Fitting a minibinder to an ArsR family regulator

The surface this binder covers is mostly helical, a stretch of glycines, alanines and larger hydrophobic side chains bordered by polar and charged ones. It belongs to an ArsR family transcriptional regulator from an unclassified Thermoplasma.

The target sequence, which may be one domain of the protein, is: MTEDQGIEDLANDPILSSGARIGILIALFGVGKSTFTDLLRSTGLAKSSLYMHLQVLEKHGLITVKTEFTRARPRAIVRITEAGMKEINHYFDIIKRYFEEKR

The starting minibinder, 84 residues long, is: HVKYTEKDFRILKKLIKPYKEVKRILKRQYHLAARAAGEEPNEDIDPLEAFVEFARRHGYSQEFIEQLEFLIELGKIIKEIEAQ

Here is the predicted structure of the unmutated complex.
């Protein structure tokens, strides 16, 4: 283990190295939940790309995707989990510490 | 009076692309949220600063606002690096 392993590990992290996935998590942190359609609008991603990012995030427990039934069509609702909130805070803490603790 | 080493520049360069993507997404989210609230987005200032002002008026959590404020600070560091 090297002295600067934390921030370099962040740049190579299979989840947190993606600006798209970080942006999705921060967006969900702000509102708590969103529809798939609203995430398409806010991210500007192609549908297949957003779907893939959401699958990665859900597999790692950082979000949930649940179909909710209303009077209209079922909707996919995306929610950030407690683990997702902790993960985005961890992301920021690593960067903050690196620049605040400079020699 | 922080001095950046060659290692610091290498690490920060890896953060530039993810940072810009995050900022793009948050700008879009701000614009959508503002219009949903019946406001036109404020395009006279930095979009993250505008989002902070909007979020304070619309009951976003303090923790979310602090994340936006950190991204504003990170953006200043990135601009310094891009300017050399």
């Amino acid at each position: 283990m090297t002295e600067d392993q934390g921030i370099e590990d962040l740049a190579n992290d299979p989840i947190l190295s993606s600006g798209a996935r970080i942006g999705i998590l921060i967006a969900l942190f702000g509102v708590g939940k969103s529809t798939f359609t609203d995430l398409l609008r806010s991210t500007g991603l192609a549908k297949s790309s957003l779907y893939m990012h959401l699958q990665v995030l859900e597999k790692h427990g950082l979000i949930t995707v649940k179909t909710e039934f209303t009077r209209a069509r079922p909707r996919a609702i995306v929610r950030i989990t407690e683990a997702g909130m902790k993960e985005i805070n961890h992301y920021f803490d690593i960067i903050k510490r690196y620049f605040e603790e400079k020699r | 009076h922080v001095k950046y080493t060659e290692k610091d520049f290498r690490i920060l360069k890896k953060l530039i692309k993810p940072y810009k993507e995050v900022k793009r997404i948050l700008k879009r989210q701000y614009h959508l949220a503002a219009r949903a609230a019946g406001e036109e987005p404020n395009e006279d200032i930095d979009p993250l600063e505008a989002f902070v002002e909007f979020a304070r008026r619309h009951g976003y959590s303090q923790e979310f606002i602090e994340q936006l404020e950190f991204l504003i600070e990170l953006g200043k560091i990135i601009k310094e690096i891009e300017a050399q």

Every effect on binding described here is computed from predicted structures, and none is measured. Each round makes one or two substitutions in the parent, meaning the best binder so far, and compares the result with it.

Is leucine 12 to isoleucine, together with serine 61 to histidine, predicted to enhance affinity, reduce it or be neutral? Neutral, so the parent stays. In the binder's first helix, Ile12 rests against the target's Phe99 as leucine does, suggesting that either hydrophobic shape serves. Loop residue 61 gives up only a glancing touch on the target's Phe29.

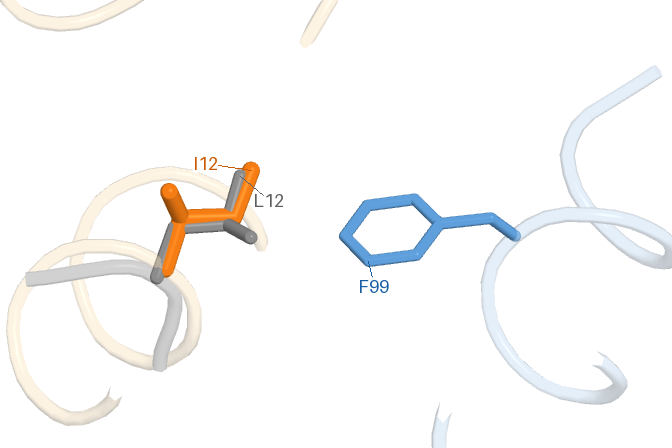
Leucine 12 to isoleucine beside the target's Phe99, with the old side chain in gray, the new one in orange and the target in blue. Only one of the repeated predictions is pictured each time, with dashes for its possible hydrogen bonds; the text counts only contacts that most of the models share.

Does the lysine 3 to tryptophan variant lose affinity? No, predicted affinity is preserved, and the parent is kept. This loop position makes no lasting contact with the target as either residue, so the large ring apparently has nothing to grip.

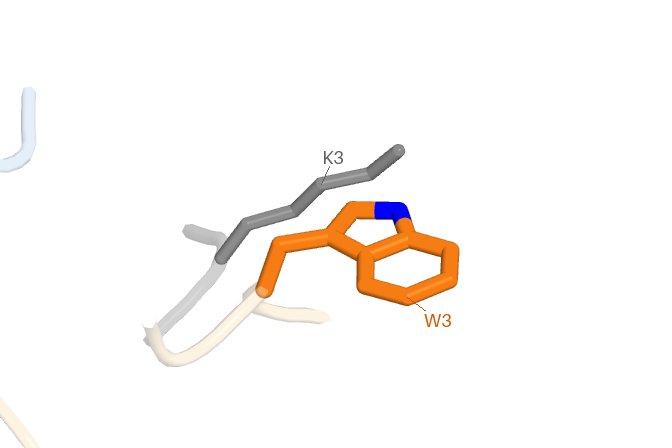
Lysine 3 to tryptophan, with no target residue near enough to show.

Does arginine 10 to glutamate, with valine 22 to alanine, damage the interface? Yes, binding is expected to suffer. Both sit in the first helix. Reversing the charge at position 10 removes a salt bridge to the target's Glu8, while Ala22 still meets the target's Gly19 and Ile22 but has less surface to bury. Hydrogen bonds from the binder's Gln29 and Glu63 also disappear. Either substitution could be responsible.

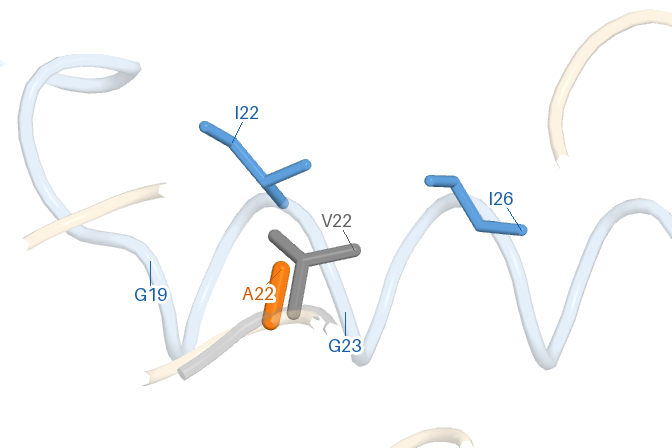
Valine 22 to alanine among the target's Gly19, Ile22, Gly23 and Ile26.

Does aspartate 8 to glutamate make a stronger binder, a weaker one or no change? A stronger binder in the prediction, and it becomes the parent. This first-helix residue keeps its salt bridge to the target's Lys102, but loses its packing there and its contacts with the target's Tyr98. Meanwhile the binder's Leu12 gains the target's Tyr98, and its Leu15 gains the target's Ile7. The longer side chain may hold the charge pair while letting the helix settle differently, though these mixed changes do not clearly explain the gain.

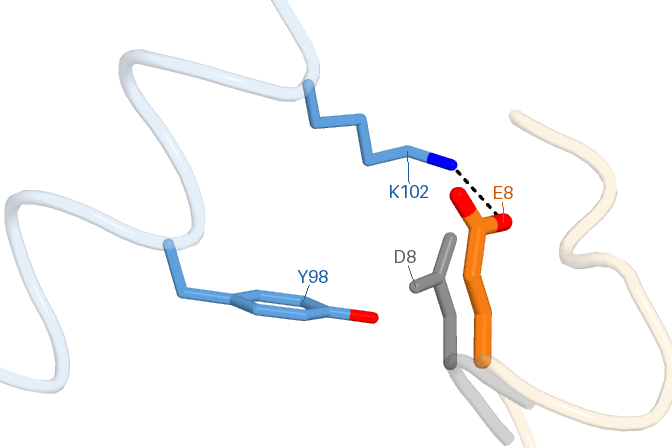
Aspartate 8 to glutamate beside the target's Tyr98 and Lys102.

With glutamate 21 to arginine, is binding increased, decreased or unchanged? Predicted binding is decreased. Both side chains reach from the first helix to the target's Gly19 and Ala20, but the binder's Arg24 loses its hydrogen bond to the backbone of the target's Thr43. Gly19 and Ala20 begin a target helix, where exposed backbone amides generally favor negative charge, so arginine is plausibly a poor match.

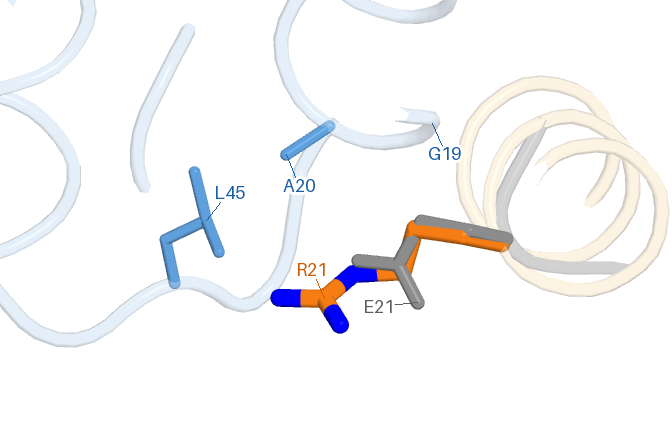
Glutamate 21 to arginine near the target's Gly19, Ala20 and Leu45.

What is the effect of arginine 24 to methionine plus glutamate 63 to lysine? Negative, as modelled. In the first helix, Met24 cannot make arginine's hydrogen bond to the target's Thr43 backbone. In the third, Lys63 stays against the target's Phe29 but drops the hydrogen bond to its Asn89. The loss of polar links may be the cost, though their shares cannot be separated.

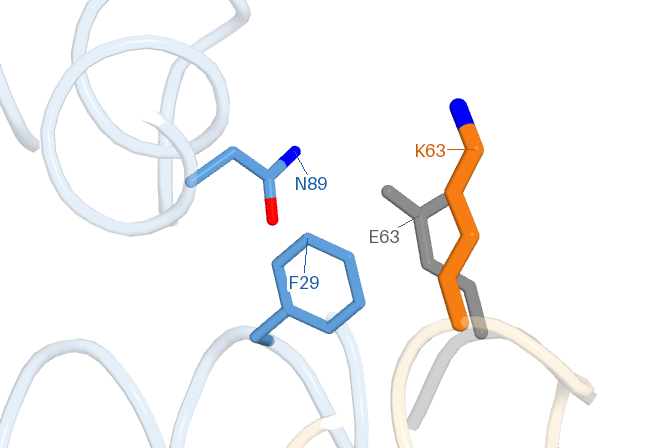
Glutamate 63 to lysine beside the target's Phe29 and Asn89.

Is phenylalanine 70 to glutamate affinity-enhancing, affinity-reducing or neutral? It is computed to be neutral and is not carried forward. The ring, on the third helix, lies against the target's Phe92, Ile95 and Lys96. Glutamate lets go of Ile95, keeps the others and forms a salt bridge with Lys96, which seems to offset the lost hydrophobic contact.

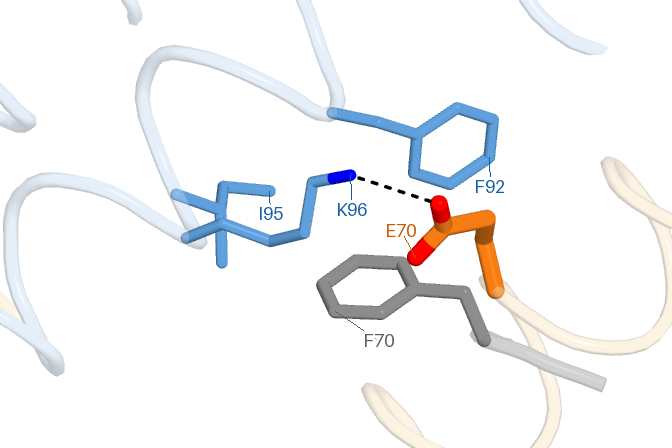
Phenylalanine 70 to glutamate against the target's Phe92, Ile95 and Lys96.

Is affinity lost with glutamate 21 to histidine and valine 22 to phenylalanine? Yes, the predicted loss is large. His21 remains by the target's Gly19 and Ala20, without the negative charge. Phe22 keeps the target's Ile22 but trades its Gly19 for Ile26, and the binder's Arg24 and Arg28 lose hydrogen bonds to the target backbone. A bulky ring may wedge the helices apart, but the missing acid could matter too.

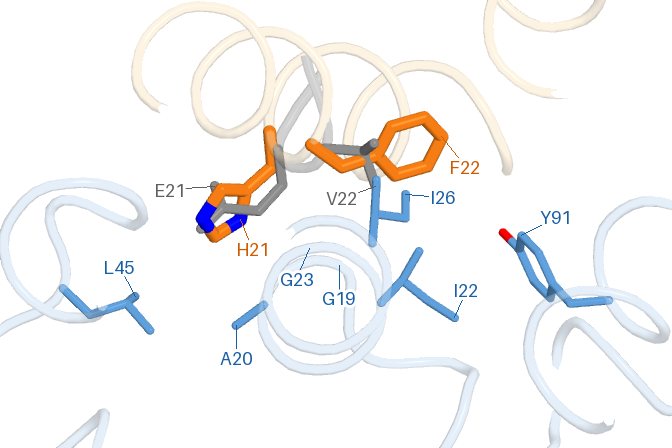
Valine 22 to phenylalanine and glutamate 21 to histidine, with target residues including Gly19, Ala20, Ile22 and Ile26.

Would arginine 28 to methionine harm the interface? No, binding is expected to hold, and the parent stands. This first-helix position keeps touching the target's Ser42, while losing its contact with Gly44 and a hydrogen bond to the Arg41 backbone on the same target stretch. Those extra contacts appear dispensable.

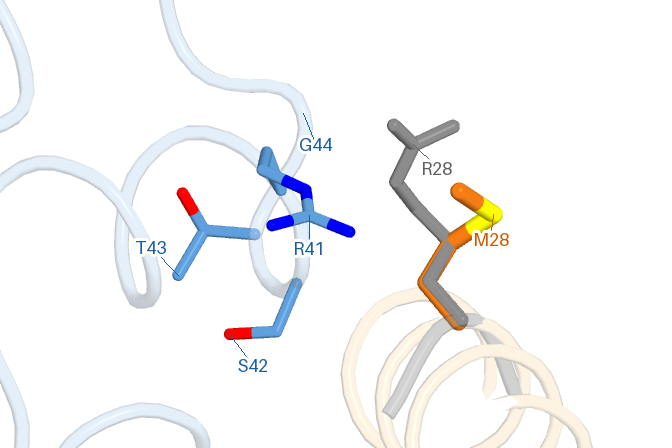
Arginine 28 to methionine beside the target's Arg41, Ser42, Thr43 and Gly44.

Where does arginine 24 to lysine with tyrosine 60 to serine belong: stronger, weaker or no change? No change is predicted, so neither is kept. Lys24 loses the hydrogen bond to the target's Thr43, and Ser60, in a loop, no longer reaches the target's Gly30. Neither contact looks essential, so losing that bond is probably not the whole explanation for the earlier setback with Met24 and Lys63.

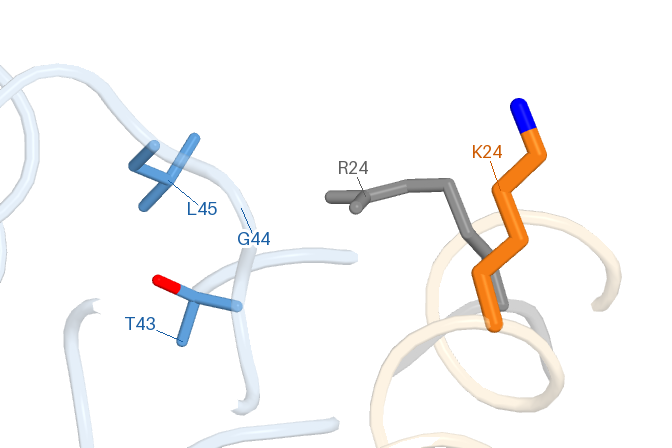
Arginine 24 to lysine near the target's Thr43, Gly44 and Leu45.

Does isoleucine 11 to leucine with glutamate 21 to tyrosine raise binding, lower it or leave it alone? It lowers computed binding sharply. Leu11, in the first helix, keeps the target's Ile7 and Glu8 and adds its Asp4, while Tyr21 still meets the target's Gly19 and Ala20. The binder's Leu15 slips off the target's Ile7. These contacts hardly explain so large a drop, though removing the acid at position 21 is again a suspect.

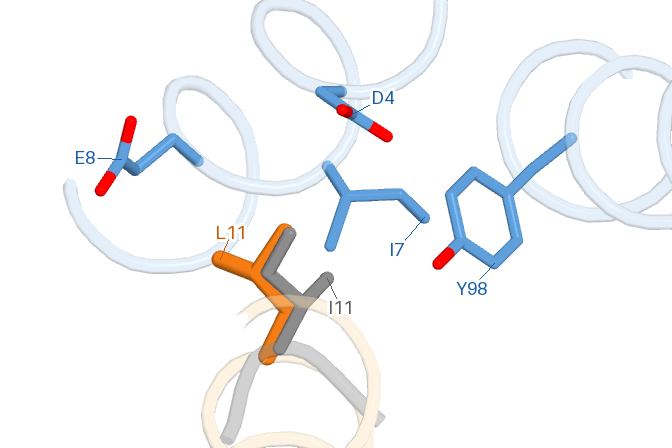
Isoleucine 11 to leucine among the target's Asp4, Ile7, Glu8 and Tyr98.

What is the effect of leucine 26 to alanine? Negative, by prediction. Leucine reaches from the first helix to the target's Ile26, and alanine is too short to follow. The binder's Leu15 also loses the target's Ile95. Since this substitution comes alone, it suggests that hydrophobic bulk at position 26 supports the interface.

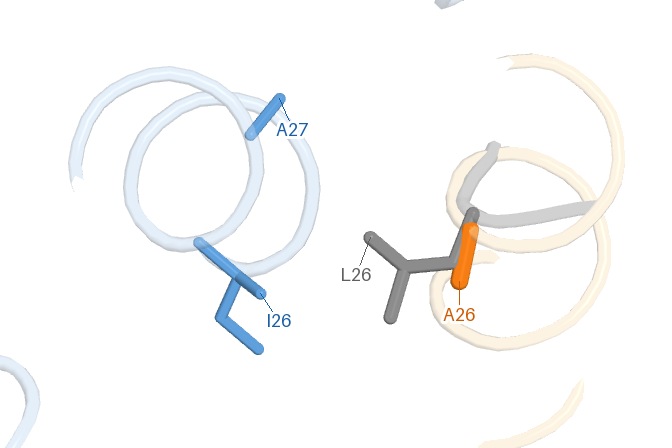
Leucine 26 to alanine opposite the target's Ile26 and Ala27.

Does arginine 24 to glycine with glutamine 67 to serine count as enhancing, reducing or neutral? It reduces modelled affinity. Gly24 gives up the bond to the target's Thr43, and Ser67, in the third helix, keeps the target's Phe92 but loses its Phe29. Glycine tends to destabilize helices and serine covers less aromatic surface, so either may contribute.

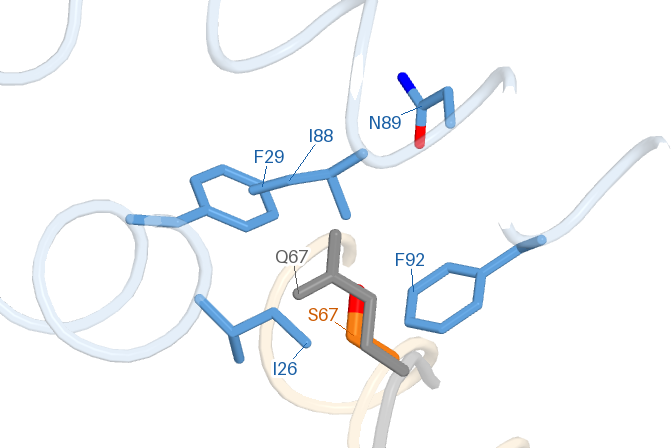
Glutamine 67 to serine, with target residues including Phe29, Asn89 and Phe92.

Does leucine 12 to phenylalanine with glutamate 21 to arginine cost affinity? Yes, a great deal in the prediction. Phe12 keeps the target's Tyr98 but leaves its Phe99 for Ile7, and the binder's Leu15 loses both Ile7 and Ile95 on the target. Arg21 is already unfavorable alone, and the steeper fall suggests that the ring adds harm, perhaps by displacing Leu15.

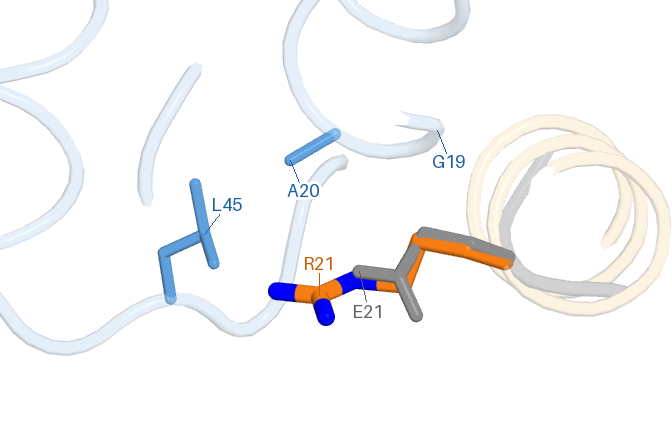
Glutamate 21 to arginine beside the target's Gly19, Ala20 and Leu45.

Is the interface damaged by leucine 26 to alanine with phenylalanine 64 to tryptophan? Yes, binding is expected to suffer badly. Ala26 again loses the target's Ile26. Trp64, in the third helix, stays on the target's Phe29 and Gly30 but swaps packing against Ile26 for a hydrogen bond to its backbone. The drop exceeds that of Ala26 alone, possibly because neither position now covers that hydrophobic side chain.

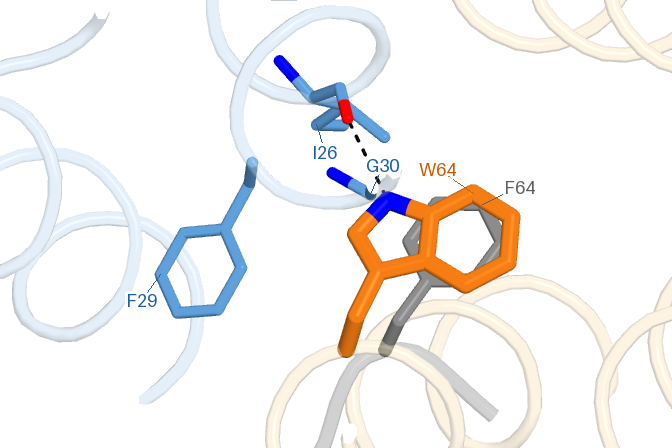
Phenylalanine 64 to tryptophan against the target's Ile26, Phe29 and Gly30.

Which bin fits phenylalanine 64 to arginine: stronger binder, weaker binder or no change? A much weaker binder, as computed. Arginine also hydrogen bonds to the backbone of the target's Ile26, but forfeits the ring's packing on the target's Ile26, Phe29 and Gly30. A charged group is apparently a poor replacement on this nonpolar patch.

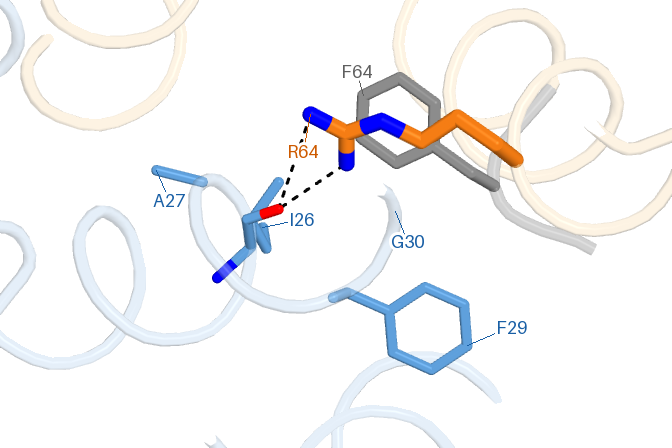
Phenylalanine 64 to arginine beside the target's Ile26, Ala27, Phe29 and Gly30.

Is binding increased, decreased or unchanged by proline 18 to asparagine with phenylalanine 51 to tyrosine? Predicted binding is increased, and this variant becomes the parent. Pro18, in the first helix, only grazes the target, whereas Asn18 hydrogen bonds to the backbone of the target's Ser17 and Gly19. The binder's Lys14 also reaches that serine, and its Glu8 gains a hydrogen bond to the target's Tyr98. Position 51, in the second helix, has no stable target contact before or after. Asparagine is the likelier cause, but neither substitution is tested alone.

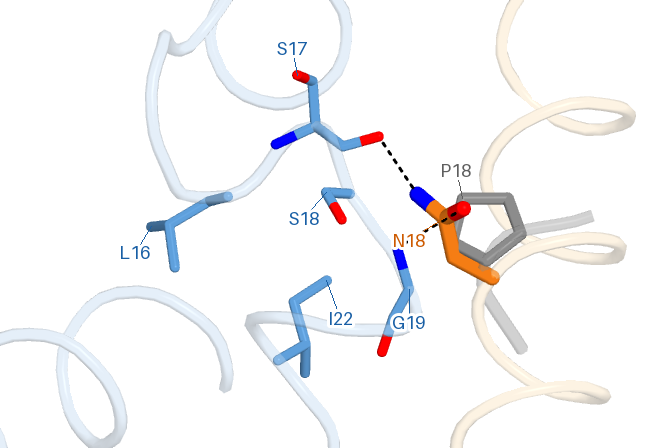
Proline 18 to asparagine beside the target's Leu16, Ser17, Ser18, Gly19 and Ile22.

What word describes the effect of arginine 24 to histidine with glutamate 63 to phenylalanine? Negative, and strongly so in the prediction. His24 loses the bond to the target's Thr43 and merely brushes its Ser42. Phe63 lies against the target's Phe29 and Asn89 but cannot make glutamate's hydrogen bond to the latter. A ring may suit that polar neighbor poorly, though the two substitutions cannot be disentangled.

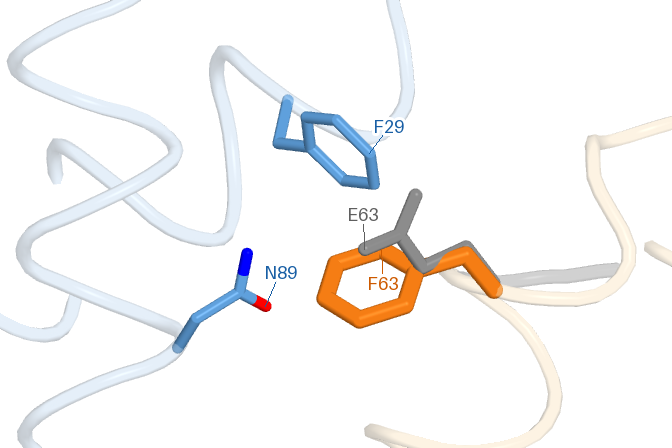
Glutamate 63 to phenylalanine beside the target's Phe29 and Asn89.

The best design overall carries aspartate 8 to glutamate, proline 18 to asparagine and phenylalanine 51 to tyrosine. It is predicted to bind far better than the starting design, and its interface is modelled with confidence.

Its sequence is: HVKYTEKEFRILKKLIKNYKEVKRILKRQYHLAARAAGEEPNEDIDPLEAYVEFARRHGYSQEFIEQLEFLIELGKIIKEIEAQ

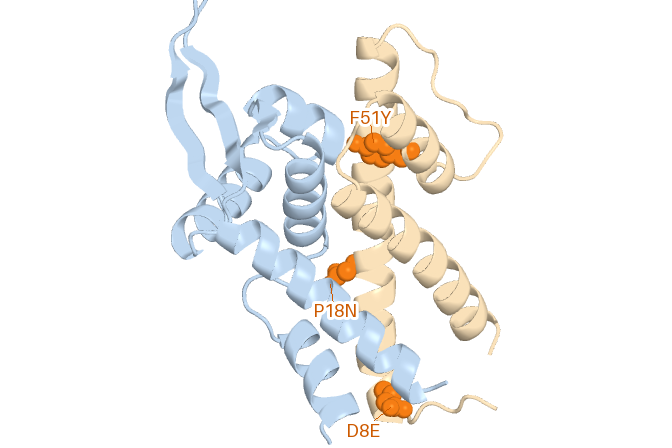
The final complex, with the target in pale blue, the binder in pale orange and the side chains that differ from the start as orange spheres.

For this target, the predictions favor a hydrophobic center built from the binder's first and third helices. The clearest evidence is for leucine at position 26 and phenylalanine at 64, which together cover the target's Ile26, Phe29 and Gly30. Beside that center they favor polar partners for the target's backbone from Ser17 to Ala20: glutamate at binder position 21 and probably asparagine at 18, which arrives together with Tyr51. Glutamate also does better than aspartate at binder position 8, facing the target's Lys102.

The predictions argue against shrinking the binder's Leu26, putting arginine at 64 or replacing Glu21, since every variant without that acid fares worse. Keeping its Val22, Glu63 and Gln67 and avoiding a ring at 12 is prudent, although that evidence comes from paired substitutions. Binder positions 3, 28, 60, 61 and 70 accept the changes tried, as do 12 with isoleucine and 24 with lysine, so these appear to offer the most freedom.